Single swaps in a nanobody designed against a Wenyingzhuangia monooxygenase

A leucine at the start of a helix marked one end of the binding site on the target, the antibiotic biosynthesis monooxygenase from Wenyingzhuangia, and offered the nanobody both its side chain and its backbone. All structures and binding outcomes described here were predicted by computation, and none came from an assay.

Target sequence: MIVSIGEFKLKKLTLLPEFLKLSKQIYNQAQNSKGNLKAQLDNKGIKTFYSFTHWDSMEDMLAFVHTDFHGNALKETERLCKEVSFLHYETDEFVDLTSAKEALKKNSQTRVIKYES

Starting nanobody, numbered sequentially rather than by an antibody scheme: EVQLVESGGGVVQPGGSLRLSCAASGFTIRGFPLYWYRQAAGIERELIASIPSPEDTDYVDSVKGRFTISRDNSENTMYLQMNSLRAEDTGLYYCAAIRLYYDSRGTLDYPTYWGQGTLVTVSS

A model of the two together, with the target as the first chain:
Amino acid sequence: MIVSIGEFKLKKLTLLPEFLKLSKQIYNQAQNSKGNLKAQLDNKGIKTFYSFTHWDSMEDMLAFVHTDFHGNALKETERLCKEVSFLHYETDEFVDLTSAKEALKKNSQTRVIKYES
Amino acid sequence: EVQLVESGGGVVQPGGSLRLSCAASGFTIRGFPLYWYRQAAGIERELIASIPSPEDTDYVDSVKGRFTISRDNSENTMYLQMNSLRAEDTGLYYCAAIRLYYDSRGTLDYPTYWGQGTLVTVSS
């Protein structure tokens, strides 16, 4: 089982409607993708957002990530966000969101991308 | 029972001014992202002004310098001051608020609430 978590820090709150529309579309697409076991969204204040998913296999997660839809969505995060962080890892059981956020913060494999404002 | 009610629309000559109001009920506007949209005939509804926080306003280029978005938390009301009006500003003006909350599954949801619109007509 694969856990995937992303953290998205918004450039400014005037971009919030576009970001939330995109976030809902990605969430719905993930829920309907082969091998998706769980999808959840969260926030910290109104400028930081989380995407949290569980997948049956790395293959199924990567198939979703490599869709044209998801690729276009990632290009939009460059315009909308000042910083994004991503982590995925293998697990034997479902992970709660608190544990996944802690892993995102501490894991040496976490990919952090900062964009100019 | 969240409601947004726009008012202040009307007929005005080019170069004129109008002040639109968006009165909120069922929630306090403090801390909520608020927006003005407009819809001209045959065009999709477009964002024109944003006030997601008191210090963070933004406008589309076509209205920048002519329109000013503001809020009065004590009156639970958002405003759009429209100056130097042009014929192309004619349309239905909507206010919107975004609510962030956790649904029964514990996941974040963020419905947008809309007013019914107020008509602005700019004609000579």

In the starting model, binder CDR1 and CDR2 gathered around that leucine, target L13. CDR3 covered target L20 and K24 further along the helix and paired its backbone with the target strand at Q40 and L41. This design was the first lead.

Trial 1 made the CDR3 swap D109K, which was predicted to destabilize the complex severely. Binder D109 had formed a salt bridge with target K24, and the lysine variant could not be placed reliably on the target. Turning an attractive pair into neighbouring positive charges was the likely cause, and the swap was dropped.

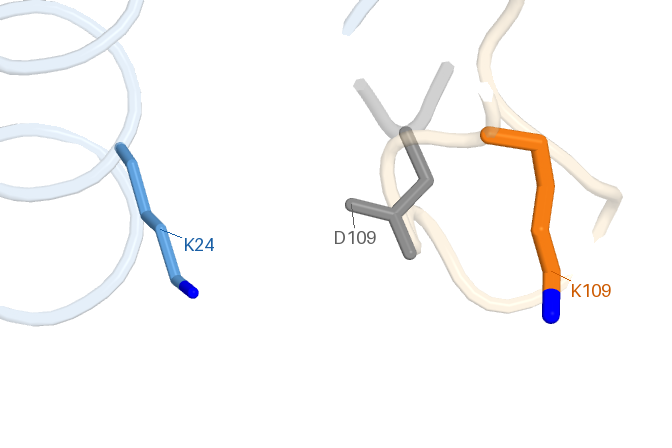
D109K beside target K24, with the old side chain in gray, the new one in orange and the target residue in blue. Only one of the repeated predictions is pictured each time, with dashes for its possible hydrogen bonds; only those that persist from model to model count as bonds in the text.

In trial 2, P52Y in CDR2 was predicted to stabilize the complex. The proline had rested against target L13, whereas the tyrosine lay against target I46, and binder Y35 and S50 gained packing on L13. Engaging both hydrophobic residues may have accounted for the improvement. This variant became the current lead.

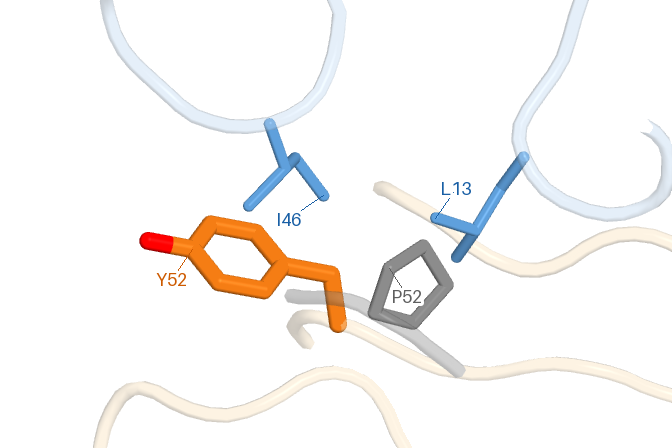
P52Y with target L13 and I46, the old binder superimposed on the new pose.

Trial 3, D56H in CDR2, left predicted stability about the same. The aspartate's salt bridge to target K47 gave way to a glancing contact between histidine and target L13, while packing on L13 passed from binder Y35 to D58. The bridge seemed dispensable, or its loss was offset, and D56 was retained.

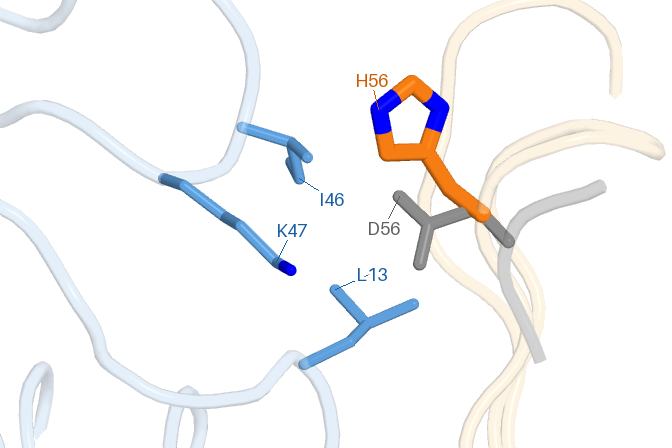
D56H with target L13, I46 and K47.

Y52N, in trial 4, made no appreciable difference to the predicted stability of the complex. Asparagine packed against target I46 as tyrosine had, suggesting that a smaller neutral side chain could stand in for the aromatic ring. The current lead kept Y52.

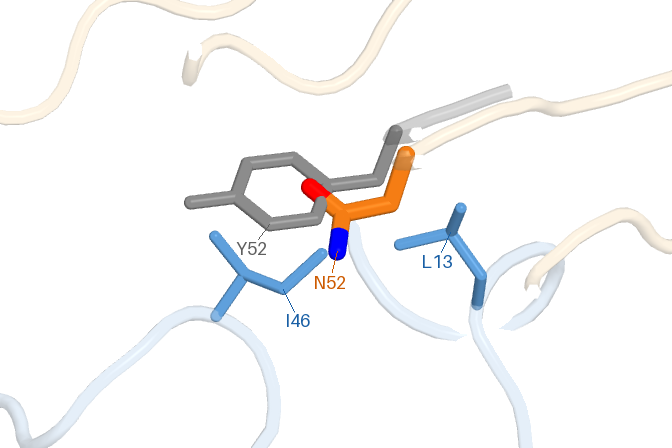
Y52N with target L13 and I46.

Trial 5 introduced R105V in CDR3 and was predicted neither to stabilize nor to destabilize the complex. In the current lead, the arginine only grazed target Y27 and Q31, and valine found no consistent partner. Little appeared to depend on this peripheral side chain, and the swap was not kept.

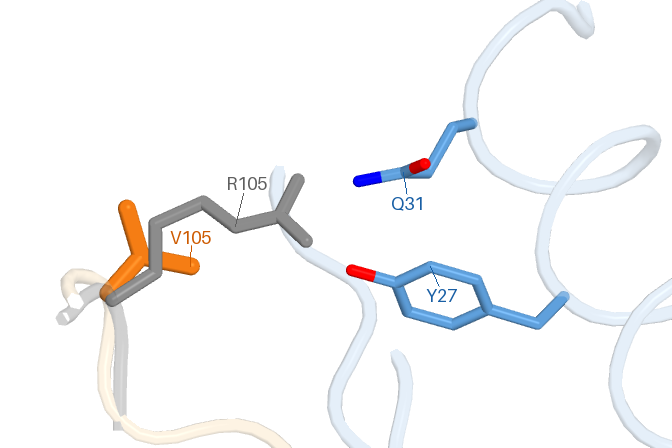
R105V with target Y27 and Q31.

For trial 6, D58L in CDR2, the prediction was a large destabilization. Binder D58 had hydrogen-bonded to the backbone of target L13 and sat against target T14, but with leucine no dependable binding arrangement emerged. Leucine is similar in size, yet its side chain cannot accept a hydrogen bond, so the swap probably removed a polar anchor. D58 stayed.

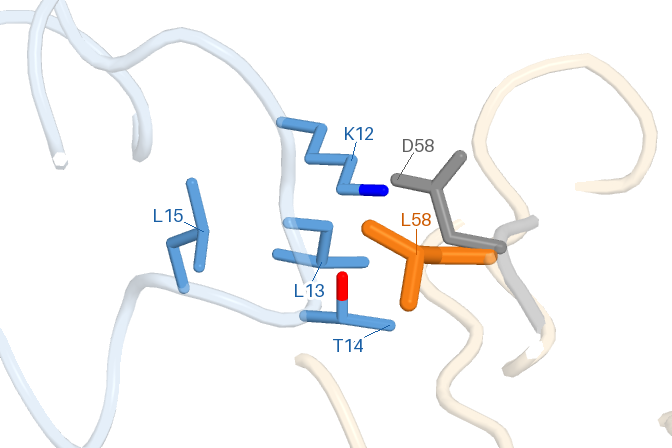
D58L with target K12, L13, T14 and L15, the variant superimposed on the earlier design's pose.

Trial 7 tested Y52R, which was predicted to destabilize the complex strongly and was discarded. Arginine still packed against target I46, so the contacts did not explain the loss. A positive charge may have been costly beside a hydrophobic patch and close to target K47.

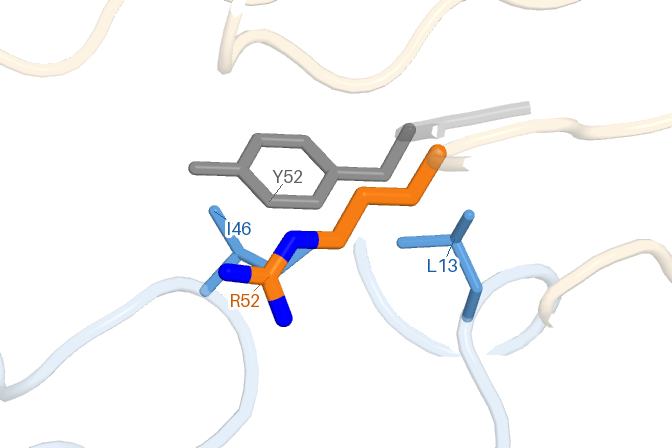
Y52R with target L13 and I46.

In trial 8, the CDR3 swap Y102F was predicted to be roughly neutral. Removing the hydroxyl ended hydrogen bonds to target D42 and N43, and the ring instead lay along target L41, D42 and N43. Binder L100 gained packing on target L20 and F49, as did binder D58 on target K12, but binder G106 and T107 lost their contacts with target Q40 and L41. The gains plausibly balanced the losses, and Y102 was retained.

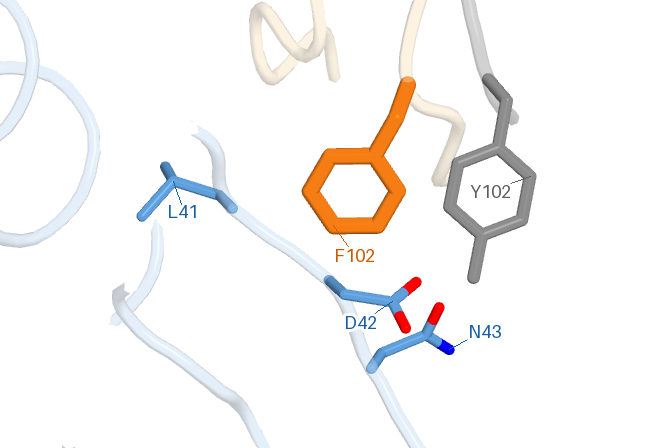
Y102F with target L41, D42 and N43.

Trial 9 placed P33I in CDR1, a swap predicted to stabilize the complex. Proline had contacted target L16, while isoleucine reached both target L13 and I46. Binder D56 traded its salt bridge with target K47 for packing on I46, binder D58 shifted its packing from target T14 to K12 and L13, and binder Y35 ceased to pack on L13. A branched aliphatic side chain probably suited the space between the target's leucine and isoleucine. The current lead now carried P33I/P52Y.

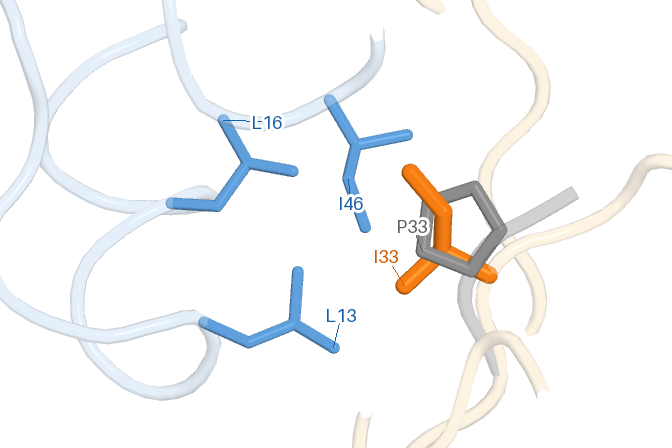
P33I with target L13, L16 and I46.

With D56E in trial 10, predicted stability was essentially unchanged. Aspartate had packed against target I46, and the longer glutamate only brushed target L13 and I46. As with histidine, the position seemed to tolerate a looser contact, and the swap was set aside.

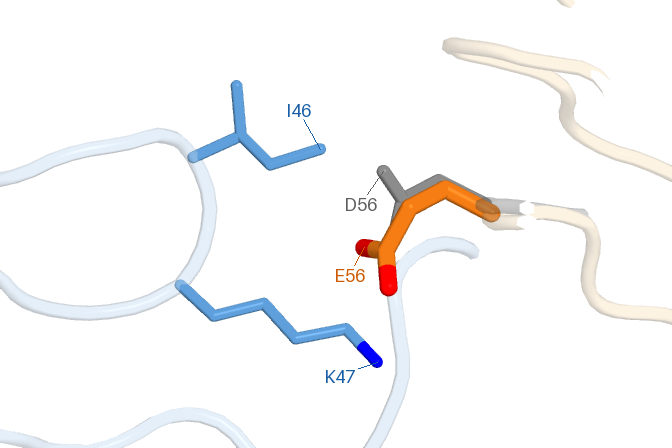
D56E with target I46 and K47.

Trial 11, Y52D, was predicted to destabilize the complex and was not adopted. The new aspartate kept the contact with target I46, but binder D56 lost its own, perhaps because the nearby carboxylates repelled each other. Since the similarly shaped asparagine had been tolerated in the previous lead and arginine had not, charge of either sign appeared unfavorable here.

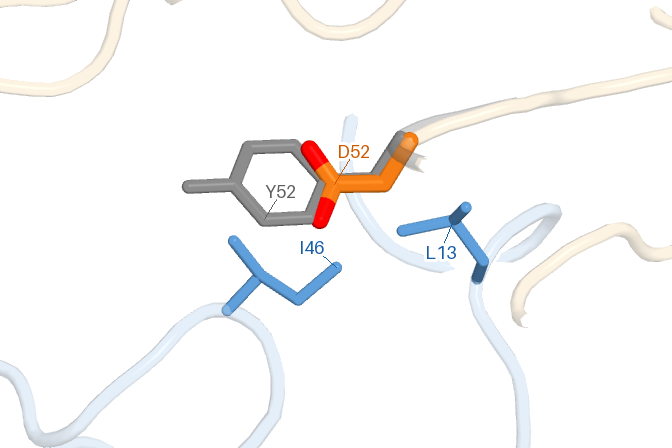
Y52D with target L13 and I46.

Trial 12 made the CDR3 swap D103W, with no clear predicted effect on stability. The aspartate had only skimmed target K24, whereas tryptophan spread across target L20, S23, L41, D42 and N43. Binder L108 replaced T107 against target Y27, and packing was lost between binder Y102 and target D42 and between binder S50 and target T14. The large ring may have displaced as much as it added, and D103 remained.

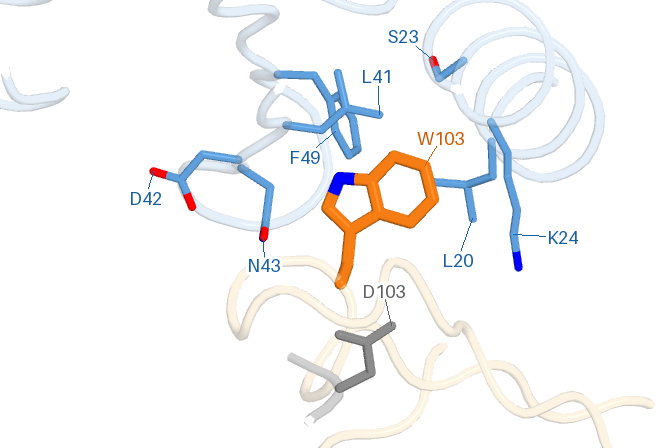
D103W with target L20, S23, K24, L41, D42, N43 and F49, the old binder superimposed on the new pose.

In trial 13, Y110F in CDR3 gave a complex predicted to be about as stable as before. Both rings lay against target L20 and K24, which suggested that ring packing mattered more than the hydroxyl in the current lead. The tyrosine was kept.

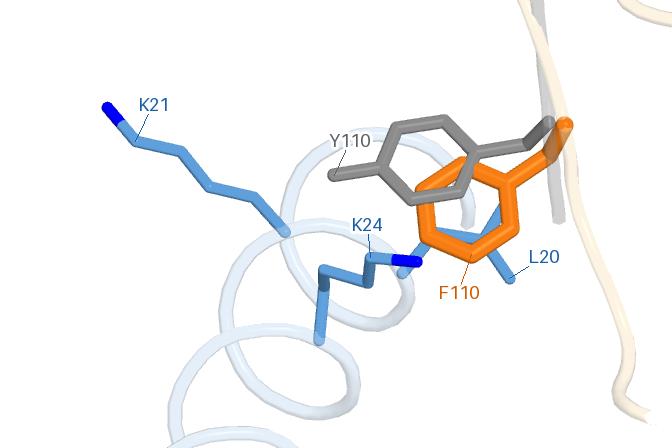
Y110F with target L20, K21 and K24.

Y59A in CDR2, the swap in trial 14, also left predicted stability about level. Binder Y59 had made a backbone hydrogen bond to target K12, and alanine made only slight contact with target T14. Binder D58 gained packing on T14 but lost a salt bridge to target K47, while binder R105 gained a hydrogen bond to target Q31. The ring at position 59 seemed to contribute little, and the current lead was unchanged.

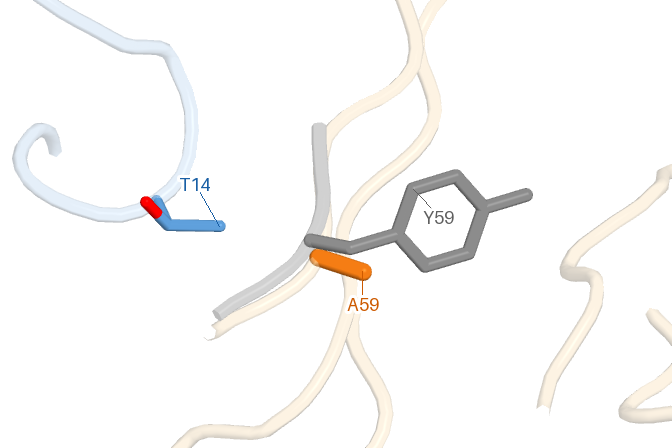
Y59A with target T14.

Trial 15 restored the original proline with Y52P and was predicted to destabilize the complex sharply. Although proline touched both target L13 and I46, binder I33 lost its packing on L13, binder Y35 its hydrogen bond to the L13 backbone, and binder S50 its packing on target T14. New packing and a hydrogen bond between binder D58 and T14 evidently did not compensate. The rigid proline may have shifted how the neighbouring residues met the target, and Y52 was kept.

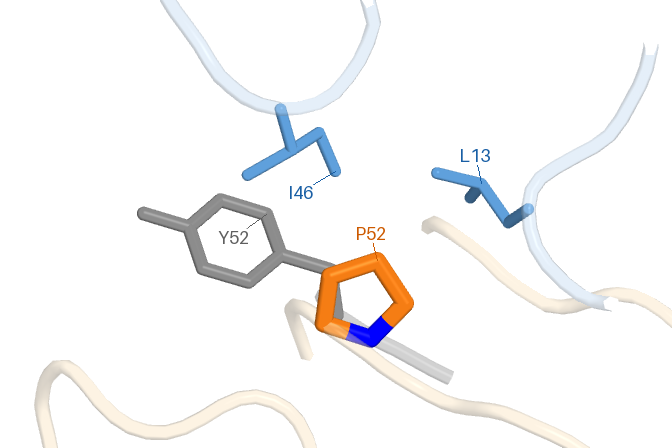
Y52P with target L13 and I46.

Trial 16, R105K, was predicted to leave the complex much as it was. Arginine's faint contacts with target Y27 and Q31 became faint lysine contacts with target Y27 and A39. Together with the valine result, this suggested that neither charge nor length mattered much here, and R105 stayed.

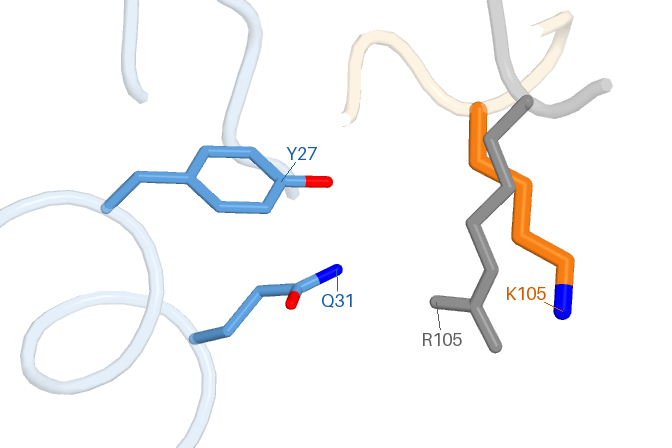
R105K with target Y27 and Q31.

In trial 17, P111F in CDR3 was predicted to stabilize the complex greatly. Neither residue made a persistent contact with the target, so direct interactions did not explain the gain. Replacing proline may have relaxed the backbone next to binder D109 and Y110, or the phenyl ring may have supported the loop from within the nanobody. The swap joined P33I/P52Y in the current lead.

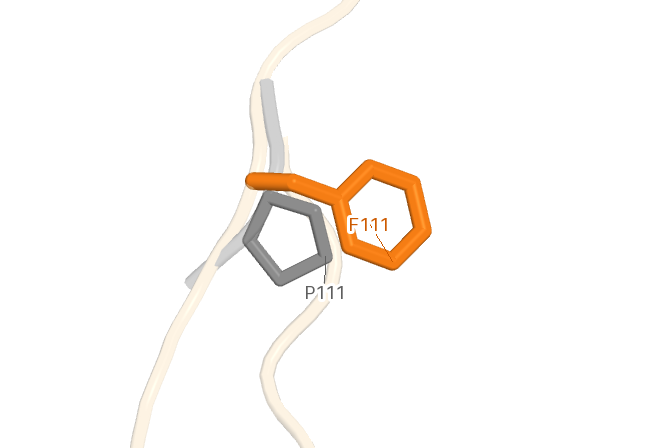
P111F, with no target residue close enough to be drawn.

Trial 18 introduced S50W in CDR2, for which a large destabilization of the complex was predicted. Serine had fitted against target L13 and T14, and tryptophan reached target I46 as well. However, binder I33 lost its packing on L13, binder D56 on I46 and binder D58 on target K12. The bulky indole probably crowded its neighbours away from the target, and the swap was rejected.

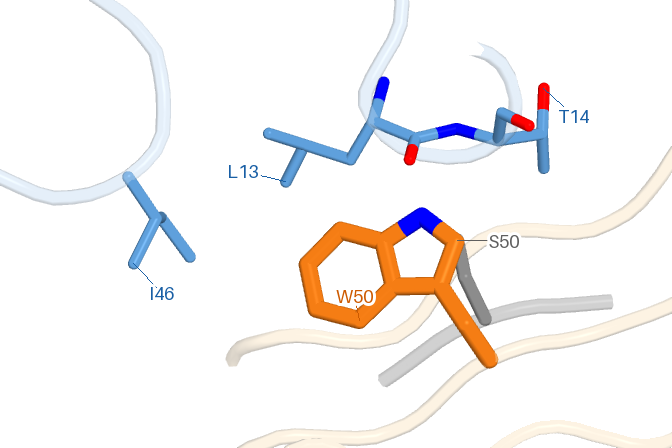
S50W with target L13, T14 and I46.

The best design overall carried P33I/P52Y/P111F. Its interface was modelled with confidence, and its complex was predicted to be far more stable than that of the starting nanobody.

Final sequence: EVQLVESGGGVVQPGGSLRLSCAASGFTIRGFILYWYRQAAGIERELIASIYSPEDTDYVDSVKGRFTISRDNSENTMYLQMNSLRAEDTGLYYCAAIRLYYDSRGTLDYFTYWGQGTLVTVSS

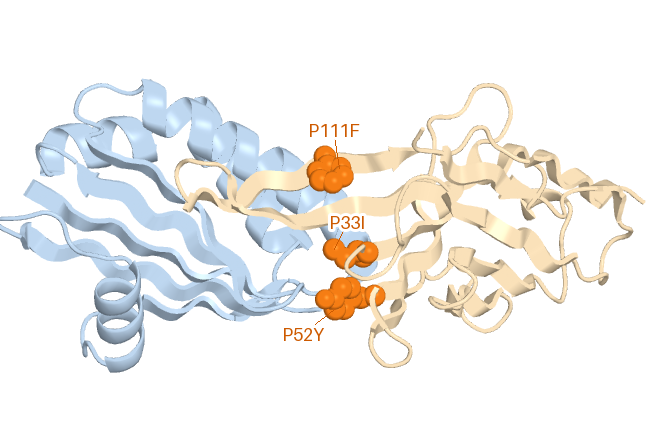
The whole final complex, with the target in pale blue, the binder in pale orange and the side chains of P33I/P52Y/P111F as orange spheres.

Taken together, the predictions favored a binder that enclosed target L13 and I46 without crowding them. That meant a branched hydrophobic residue at binder position 33, a small one at 50, and an uncharged residue other than proline at 52, where tyrosine and asparagine fared alike. They also favored aspartate at binder 58, hydrogen-bonded to the target L13 backbone as binder Y35 was, and aspartate at binder 109, paired with target K24. In the modelled CDR3, binder G106, T107 and L108 held the target strand at Q40 and L41, although these positions were never varied. Tyrosine or phenylalanine served at binder 102 and 110, and phenylalanine was much preferred to proline at 111 despite making no lasting target contact.

Binder positions 56, 59, 103 and 105 accepted the swaps tried without predicted benefit. The predictions argued against a positive charge at binder 109, a nonpolar replacement at 58, charge or proline at 52, and a bulky ring at 50.